The binder covers a largely hydrophobic patch on a bacterial SpoVG family protein, where an exposed loop and its flanking strands lie beside a helix. The binder is a nanobody of 119 residues, numbered sequentially along the chain rather than by an antibody scheme. All structures and effects on binding described here come from computation, not from experiment.

Target sequence: MSELVVSEIQIIPVKPKDGLVAFASCIINNQLYLGSIAIYTSPSSPLGYRLAYPSRTLNNGTRISIAHPINKEAGFAIQKQIVEQYLKLMEESKW

Starting nanobody: QVQLVESGGGLVQAGGSLRLSCGASGTTSKFPLMGWYRQASGKQRELVASILILGETFYADSVKGRFTISRDNAKNTVYLQMNSLKPEDTAVYYCKASDFSGSSPNEYWGQGTQVTVSS

Backbone model:
């Protein structure tokens, strides 16, 4: 199994709206920048948070993905590290 | 190994109150999500309330305004204050916690505590 390395995580909290609480970016495997990740609170998600990966809307209204994990292991690795960093930031900023 | 232990259940008359507690042991892990589910005899388990580690709360429509979920992160403990209890609240109440340990999300469940509301 290949190791997915997530680093250089940046979190930009936003005023909560419709579950959205922050945007994130990171470096994948020290080689690929992945930006514009949205962090949502989601009570239906197993961990209470979900990520929305960057996409664009075509002129005909169709959405296409710009970047996303292609399997559950990669998806969880990114989610875990992004959400952990978000929670650390928000705990520190409470004061 | 993580263990969740519920307490505070029992028999109470309609209109009464109970406070459930659920403590987690066997870990230093933080739980991004904790919550309470219930299962009445012959029915499927349903969400009652959940709470995120930062304090945001979510409630089933049937309990809004009557139940209050809270947590003490230092003790890894979640609480459910149940007021204005009704006979339809009778169920086994289960504590749930989730974490990021391992290579996939983990969910942990308590053994359940019985709540019985008599008319």
């Amino acid at each position: 199994m290949s190791e997915l390395v997530v680093s250089e995580i940046q979190i930009i909290p936003v005023k909560p709206k419709d579950g959205l609480v922050a945007f994130a970016s990171c470096i994948i495997n020290n080689q690929l920048y992945l930006g514009s990740i949205a962090i949502y609170t989601s009570p239906s998600s197993p961990l209470g948070y979900r990520l929305a990966y960057p996409s664009r809307t075509l002129n005909n209204g169709t959405r296409i993905s710009i970047a996303h994990p292609i399997n559950k292991e990669a998806g969880f690795a990114i989610q875990k590290q992004i959400v952990e960093q978000y929670l650390k930031l928000m705990e520190e900023s409470k004061w | 190994q993580v263990q969740l232990v519920e307490s505070g259940g029992g028999l109470v008359q309609a209109g009464g109150s109970l406070r459930l507690s659920c403590g987690a042991s066997g870990t230093t892990s933080k739980f991004p999500l904790m919550g309470w589910y219930r299962q009445a005899s012959g029915k499927q388990r349903e969400l009652v309330a959940s709470i995120l580690i930062l304090g945001e709360t979510f409630y089933a429509d049937s309990v809004k305004g009557r139940f209050t979920i809270s947590r003490d992160n230092a003790k890894n403990t979640v609480y459910l204050q149940m007021n204005s209890l009704k006979p339809e609240d009778t169920a086994v109440y289960y504590c749930k916690a989730s974490d990021f340990s391992g290579s996939s999300p983990n969910e942990y469940w308590g053994q359940g505590t019985q709540v019985t509301v008599s008319s």

On the target, the loop runs from Pro43 to Gly48, between the strand residues Thr41 and Tyr49, and the helical part of the site extends from Phe76 to Met90. The nanobody's CDR1 lies against the loop and the target's Leu87. CDR2 spans the strands and the far end of the helix, while CDR3 sits between the loop and the helix's near end. Every substitution is in the nanobody, and each mutant is compared with the parent, meaning the best design up to that point.

F100L alters a CDR3 residue whose ring lies among the target's Leu47, Phe76, Lys80, Val83 and Glu84, and whose backbone hydrogen-bonds to Lys80. Predicted affinity falls. Leucine keeps the hydrogen bond but no longer reaches Val83, and the binder's Ser98 and Pro105 come off the target's Leu47. In this parent, the smaller side chain seems to loosen the packing around CDR3.

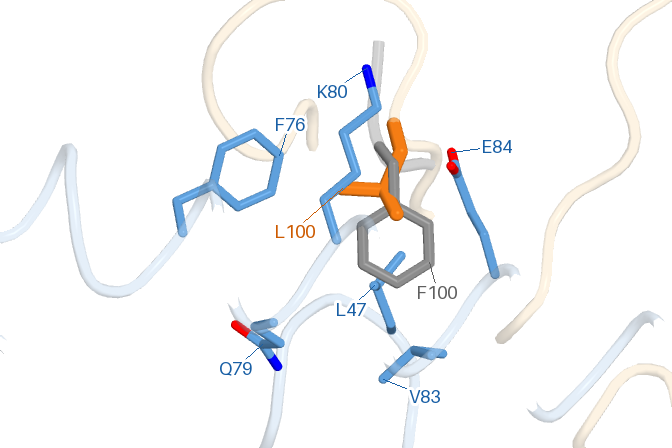
F100L, with the old side chain gray, the new one orange and the target's residues blue, including Leu47, Phe76, Lys80 and Val83. Here and below, any dashes link polar atoms that lie close in one sampled model; the text counts only contacts that most of the models share.

P32Y, L52S and F100I together touch all three CDRs. Pro32 rests on the target's Leu87, Leu52 on Thr41, Gly48 and Tyr49, and Phe100 between loop and helix. The mutant is predicted to bind far worse. No reliable bound arrangement emerges, so the new contacts are unknown and the loss cannot be assigned to one substitution.

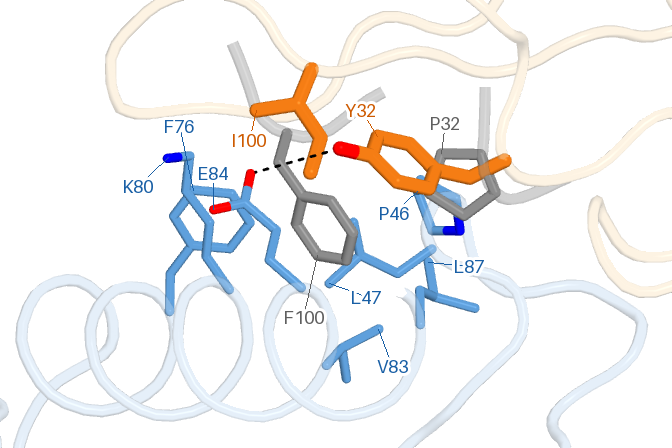
F100I and P32Y near the target's Leu47, Phe76, Lys80, Val83 and Leu87.

D99I puts a hydrophobic side chain in place of a CDR3 aspartate that only grazes the target's Leu47. The predicted effect is negative. Isoleucine makes no more contact than aspartate did, and the neighboring Phe100 loses its backbone hydrogen bond to the target's Lys80. Asp99 may help set the shape of CDR3.

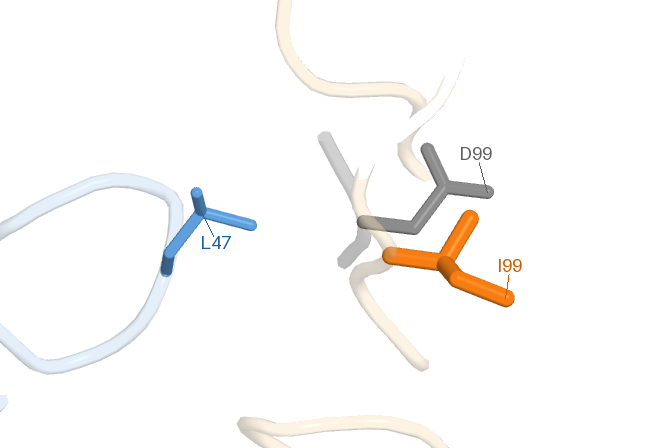
D99I beside the target's Leu47.

L33I moves the branch point of a CDR1 side chain that lies on the target's Leu47 and Gly48. Predicted affinity is essentially unchanged. Isoleucine keeps those contacts and also reaches Pro43, but in this setting the two isomers appear to cover the loop equally well. The parent retains leucine.

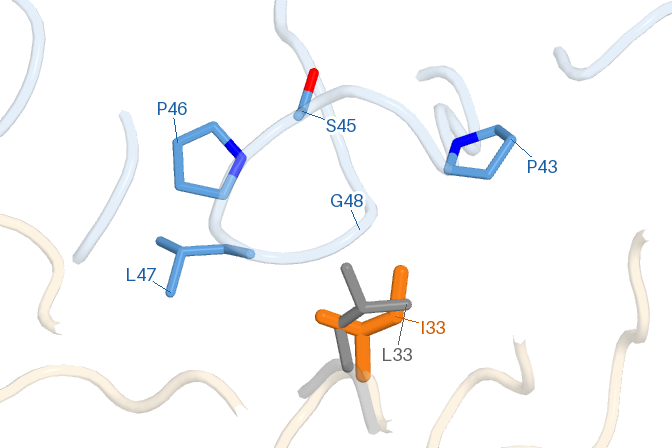
L33I against the target's Pro43, Leu47 and Gly48.

L54I makes the same exchange in CDR2, where leucine meets the target's Tyr86, Leu87 and Met90. The mutant is predicted to bind about as well as the parent and is not kept. Isoleucine holds only Met90, and some loop contacts made by Leu33 and Ser98 lapse. Meanwhile the binder's Ser50 and Leu52 engage Pro43, and its own framework Leu47 meets Ser44. These gains and losses plausibly cancel.

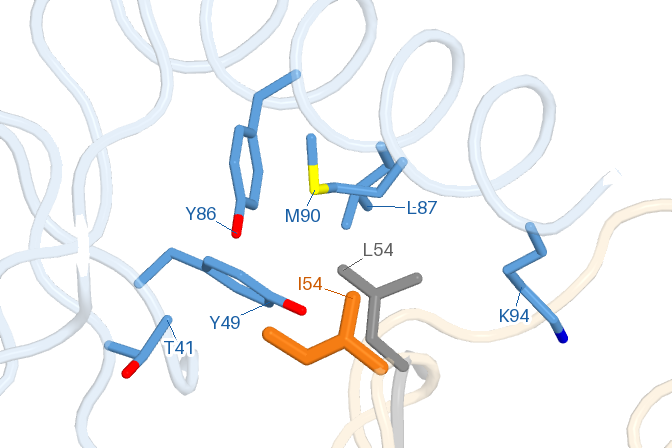
L54I with the target's Tyr86, Leu87 and Met90.

The next mutant combines L33F, E56R and F100L. In the parent, Leu33 covers the target's Leu47 and Gly48, Glu56 of CDR2 leans on Thr41, and Phe100 sits between loop and helix. The combination is expected to hurt. Arg56 forms a hydrogen bond to Thr41, but Phe33 loses Gly48, and Leu100 loses Val83 and Glu84. F100L alone was already unfavorable in this parent, which leaves the roles of the other two uncertain.

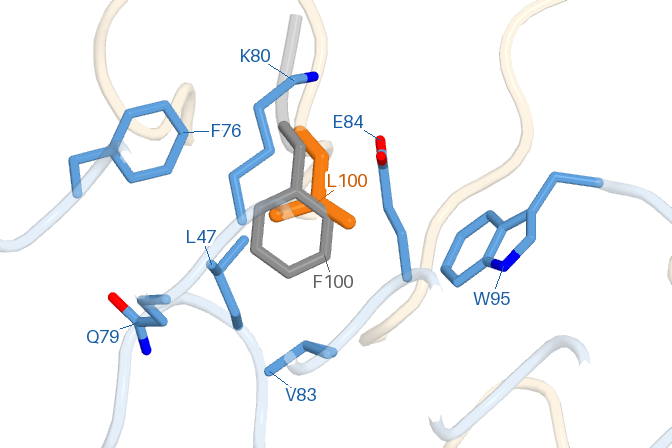
F100L among the target's Leu47, Phe76, Lys80, Val83 and Glu84.

S50G removes a small CDR2 side chain that just brushes the target's Pro43. The predicted effect is neutral, and serine stays. Glycine has no lasting contact with the target, which suggests that the serine contributes little in this parent.

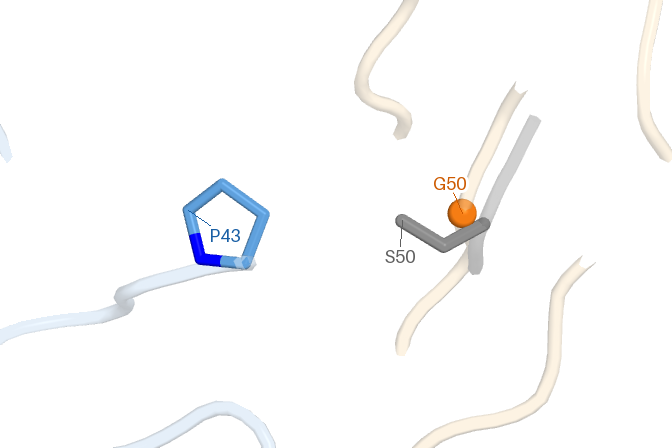
S50G near the target's Pro43.

P32I replaces the CDR1 proline that rests on the target's Leu87. Predicted affinity rises, and the mutant becomes the parent. Isoleucine makes only glancing contact with the target's Leu47 and Leu87, so direct packing does not explain the gain. Removing proline's constraint on the backbone may let CDR1 settle differently; the adjacent Leu33 now lies on the target's Pro43, Pro46 and Leu47.

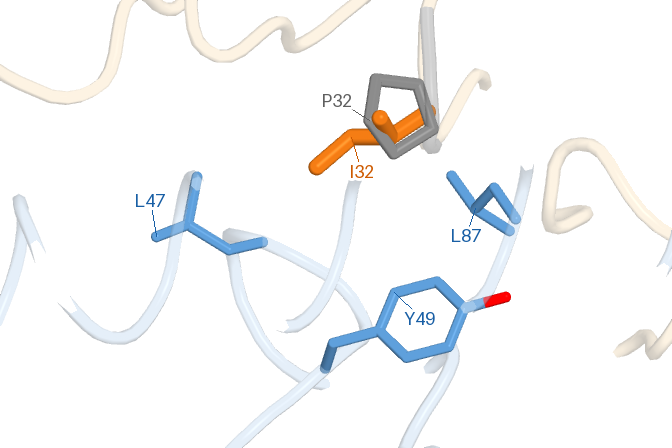
P32I with the target's Leu47, Tyr49 and Leu87.

L33E introduces a negative charge at that adjacent position, in place of the leucine covering the target's Pro43, Pro46 and Leu47. Predicted affinity falls sharply, and the complex cannot be modelled with confidence. A likely reason is that this nonpolar stretch of loop offers a carboxylate no partner to make up for the water it would lose.

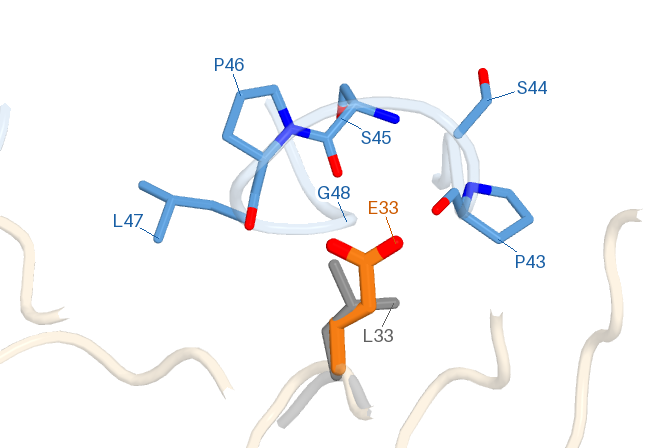
L33E, laid onto the earlier design's pose, beside the target's Pro43, Pro46 and Leu47.

L33I is now made in the Ile32 background, again replacing the leucine on the target's Pro43, Pro46 and Leu47. Here it is expected to help, and it is carried forward. Isoleucine touches Pro43 and Leu47 but not Pro46, so the benefit is not one of broader contact. The same substitution was neutral next to Pro32, implying that the best shape at position 33 depends on its neighbor.

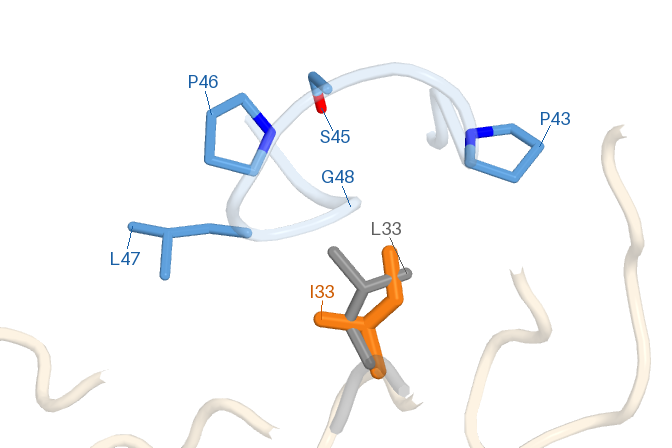
L33I against the target's Pro43, Pro46 and Leu47.

F58Y adds a hydroxyl to the CDR2 ring lying over the target's Pro43 and Ser44. Predicted affinity hardly moves, and the parent stands. Tyrosine covers the same residues without a new hydrogen bond to the target, so the ring is probably what counts.

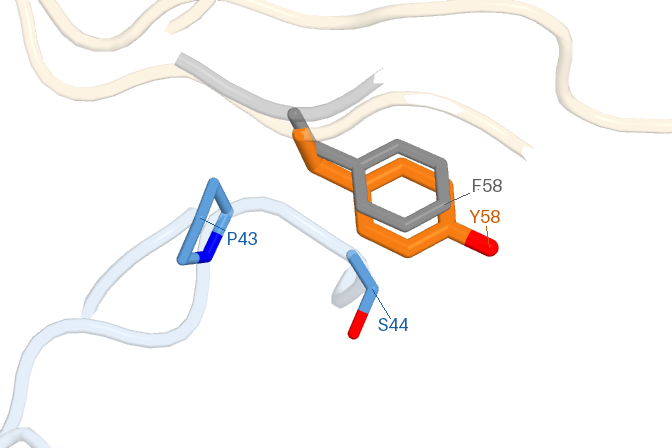
F58Y over the target's Pro43 and Ser44.

L52S is made on its own, at a CDR2 leucine that now nestles among the target's Thr41, Pro43, Gly48 and Tyr49. The predicted effect is strongly negative. The model yields no trustworthy placement of the nanobody, as with the earlier mutant containing Ser52. A short polar side chain presumably leaves a gap where the loop joins its strands, and this could by itself account for that earlier loss.

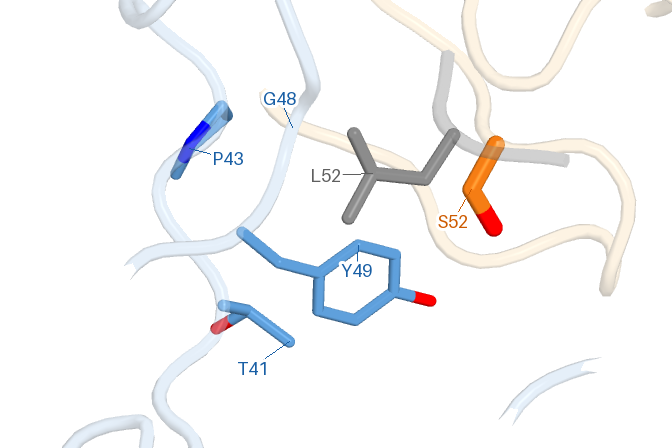
L52S amid the target's Thr41, Pro43, Gly48 and Tyr49.

I33G, I53F and S101G come as a set. Ile33 lies on the target's Pro43 and Leu47, Ile53 of CDR2 on Leu87, and Ser101 of CDR3 at the edge of Lys80. This mutant is predicted to bind much worse. Gly33 scarcely reaches the loop, Phe53 trades Leu87 for Glu91, and Gly101 makes a backbone hydrogen bond to Lys80. The binder's Ile32 and Phe58 find new partners, but its Leu47, Ser50 and Leu52 give up contacts with the target's Pro43 and Ser44. A weakened hold on the loop is a plausible cause, though none of these substitutions is isolated.

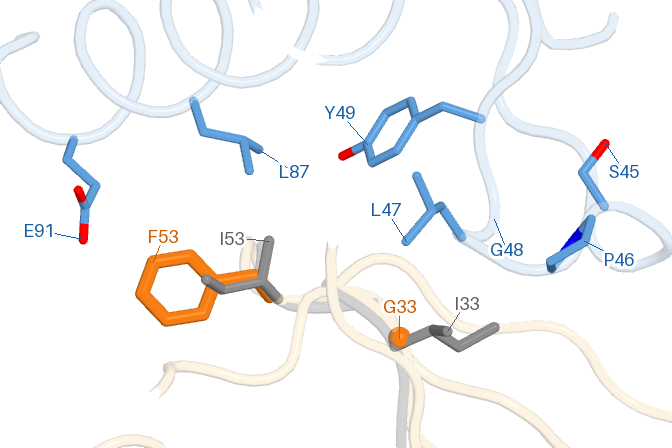
I33G and I53F with the target's Pro46, Leu47, Leu87 and Glu91.

F100L is revisited with Ile32 and Ile33 in place. In this parent the ring contacts the target's Phe76, Gln79, Lys80 and Val83, and the backbone still bonds to Lys80. The predicted effect is negligible, and the substitution is not adopted. Leucine exchanges Gln79 for the target's Leu47 while keeping both Val83 and the hydrogen bond. Its retention of Val83 may be why it avoids the penalty seen in the starting design.

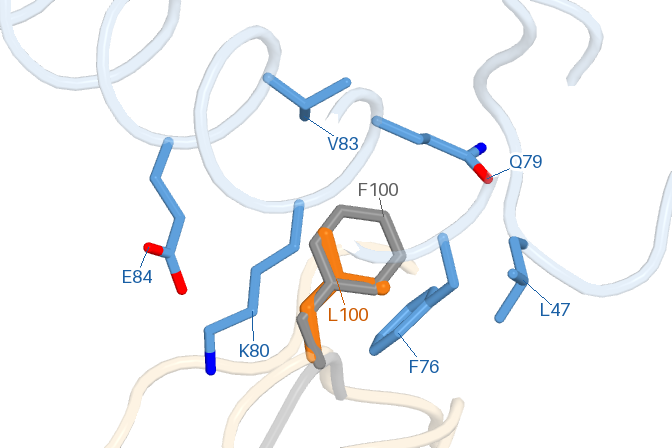
F100L among the target's Leu47, Phe76, Gln79, Lys80 and Val83.

L54A shortens the CDR2 side chain that reaches the target's Tyr86, Leu87 and Met90. Predicted affinity drops. Alanine loses the helix and merely skims Tyr49. Since isoleucine was tolerated earlier while holding Met90, this position appears to need enough nonpolar bulk to reach the helix.

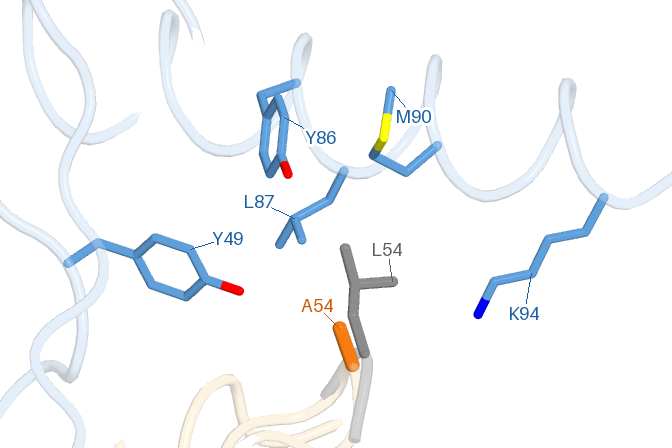
L54A with the target's Tyr49, Tyr86, Leu87 and Met90.

F58Y and F100L are then joined by E107Q. Phe58 covers the target's Pro43 and Ser44, Phe100 lies along the helix from Phe76 to Val83, and Glu107 of CDR3 lightly touches Pro46. The mutant is predicted to bind better, and all three substitutions pass into the parent. Tyr58 and Gln107 keep their predecessors' contacts, while Leu100 holds Phe76, Lys80 and Val83. Elsewhere, Ile32 gains the target's Tyr49, and Gly102 loses a backbone hydrogen bond to Lys80. F58Y and F100L were each neutral in the same background, so the gain may come from removing the charge at 107 or from the combination; the contacts do not settle which.

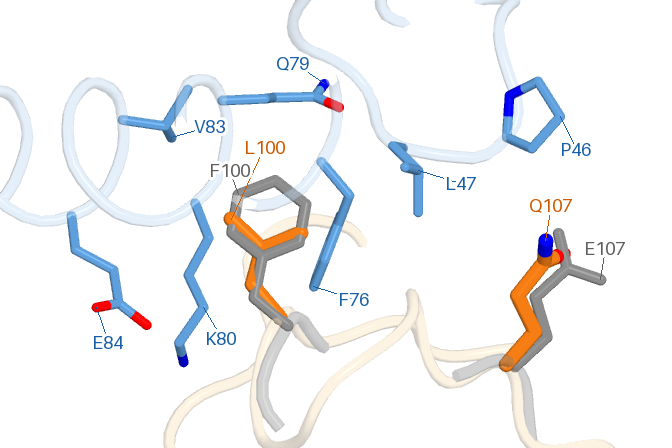
F100L and E107Q with the target's Pro46, Phe76, Lys80 and Val83.

K96Y places an aromatic ring at the base of CDR3, where lysine has only marginal contact with the target's Pro46. Predicted affinity stays level, and lysine is retained. Tyrosine lies against Pro46 and hydrogen-bonds to its backbone, yet this brings no net benefit. The cost of taking polar groups out of water may offset the new interaction.

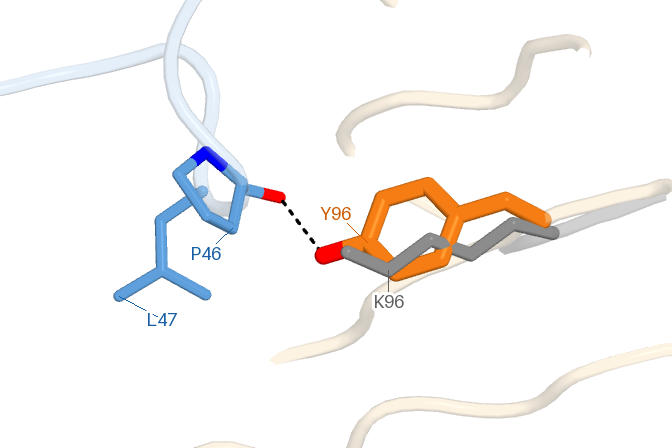
K96Y beside the target's Pro46 and Leu47.

T57I swaps a hydroxyl-bearing CDR2 side chain for a hydrocarbon one, at a position that hardly meets the target's Pro43. It is expected neither to help nor to hurt, and the parent is unchanged. Isoleucine remains just as peripheral, probably too far out for its hydrophobicity to matter.

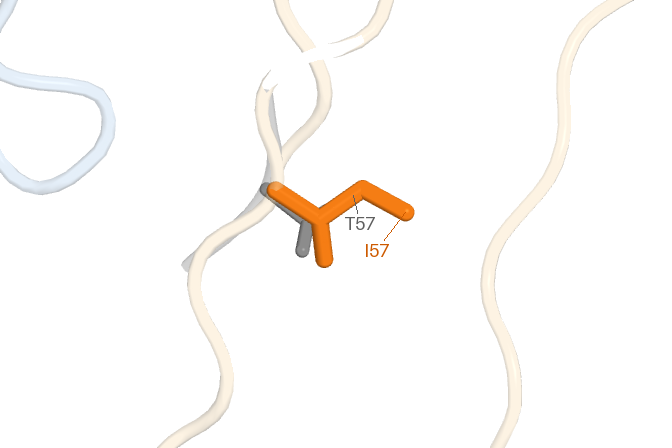
T57I, with no target residue close enough to be drawn.

I32N, L52I and L54Y change three aliphatic residues at once. Ile32 touches the target's Leu47 and Tyr49, Leu52 sits among Thr41, Pro43, Gly48 and Tyr49, and Leu54 meets Tyr86, Leu87 and Met90. Predicted affinity falls steeply, with no dependable model of the complex. Added polarity at 32, altered branching at 52 and a large ring at 54 could each disturb the fit, but their effects cannot be separated.

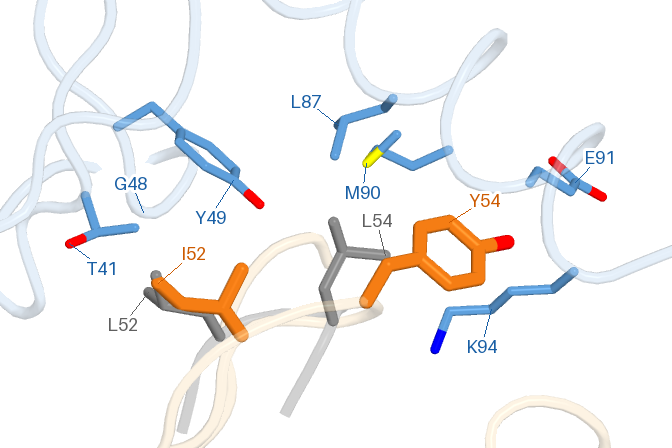
L54Y and L52I near the target's Thr41, Gly48, Tyr49, Leu87 and Met90.

The best design overall carries P32I, L33I, F58Y, F100L and E107Q. It is predicted to bind far better than the starting nanobody, and its interface is modelled with confidence.

Final nanobody: QVQLVESGGGLVQAGGSLRLSCGASGTTSKFIIMGWYRQASGKQRELVASILILGETYYADSVKGRFTISRDNAKNTVYLQMNSLKPEDTAVYYCKASDLSGSSPNQYWGQGTQVTVSS

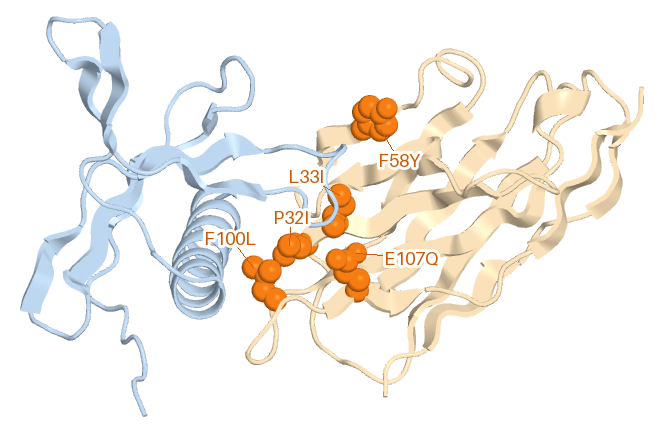
The whole final complex, with the target pale blue, the binder pale orange and the side chains that differ from the start as orange spheres.

For this target, the predictions favor nonpolar side chains fitted closely to the loop and the helix beside it. On the loop side, the binder's Leu52 occupies the corner formed by the target's Thr41, Pro43, Gly48 and Tyr49. Isoleucines at 32 and 33 cover the target's Leu47, Tyr49 and Pro43, and either phenylalanine or tyrosine serves at 58, over Pro43 and Ser44. On the helix side, position 54 needs the reach of leucine or isoleucine toward Met90, with Ile53 next to it on Leu87. Position 100 suits a hydrophobic residue that spans Phe76 to Val83, with leucine matching phenylalanine in the design with isoleucines at 32 and 33.

Hydrogen bonds accompany this packing, from the binder's Ser50 and Ser98 to the target's loop backbone, from Glu56 to Thr41, and from the backbone at 100 to Lys80. The predictions disfavor a negative charge at 33, serine at 52, alanine at 54 and isoleucine in place of Asp99. They show no benefit from larger or more hydrophobic residues at the peripheral positions 57 and 96. They also favor judging conservative substitutions in context, since the predicted effects of both L33I and F100L change with the parent.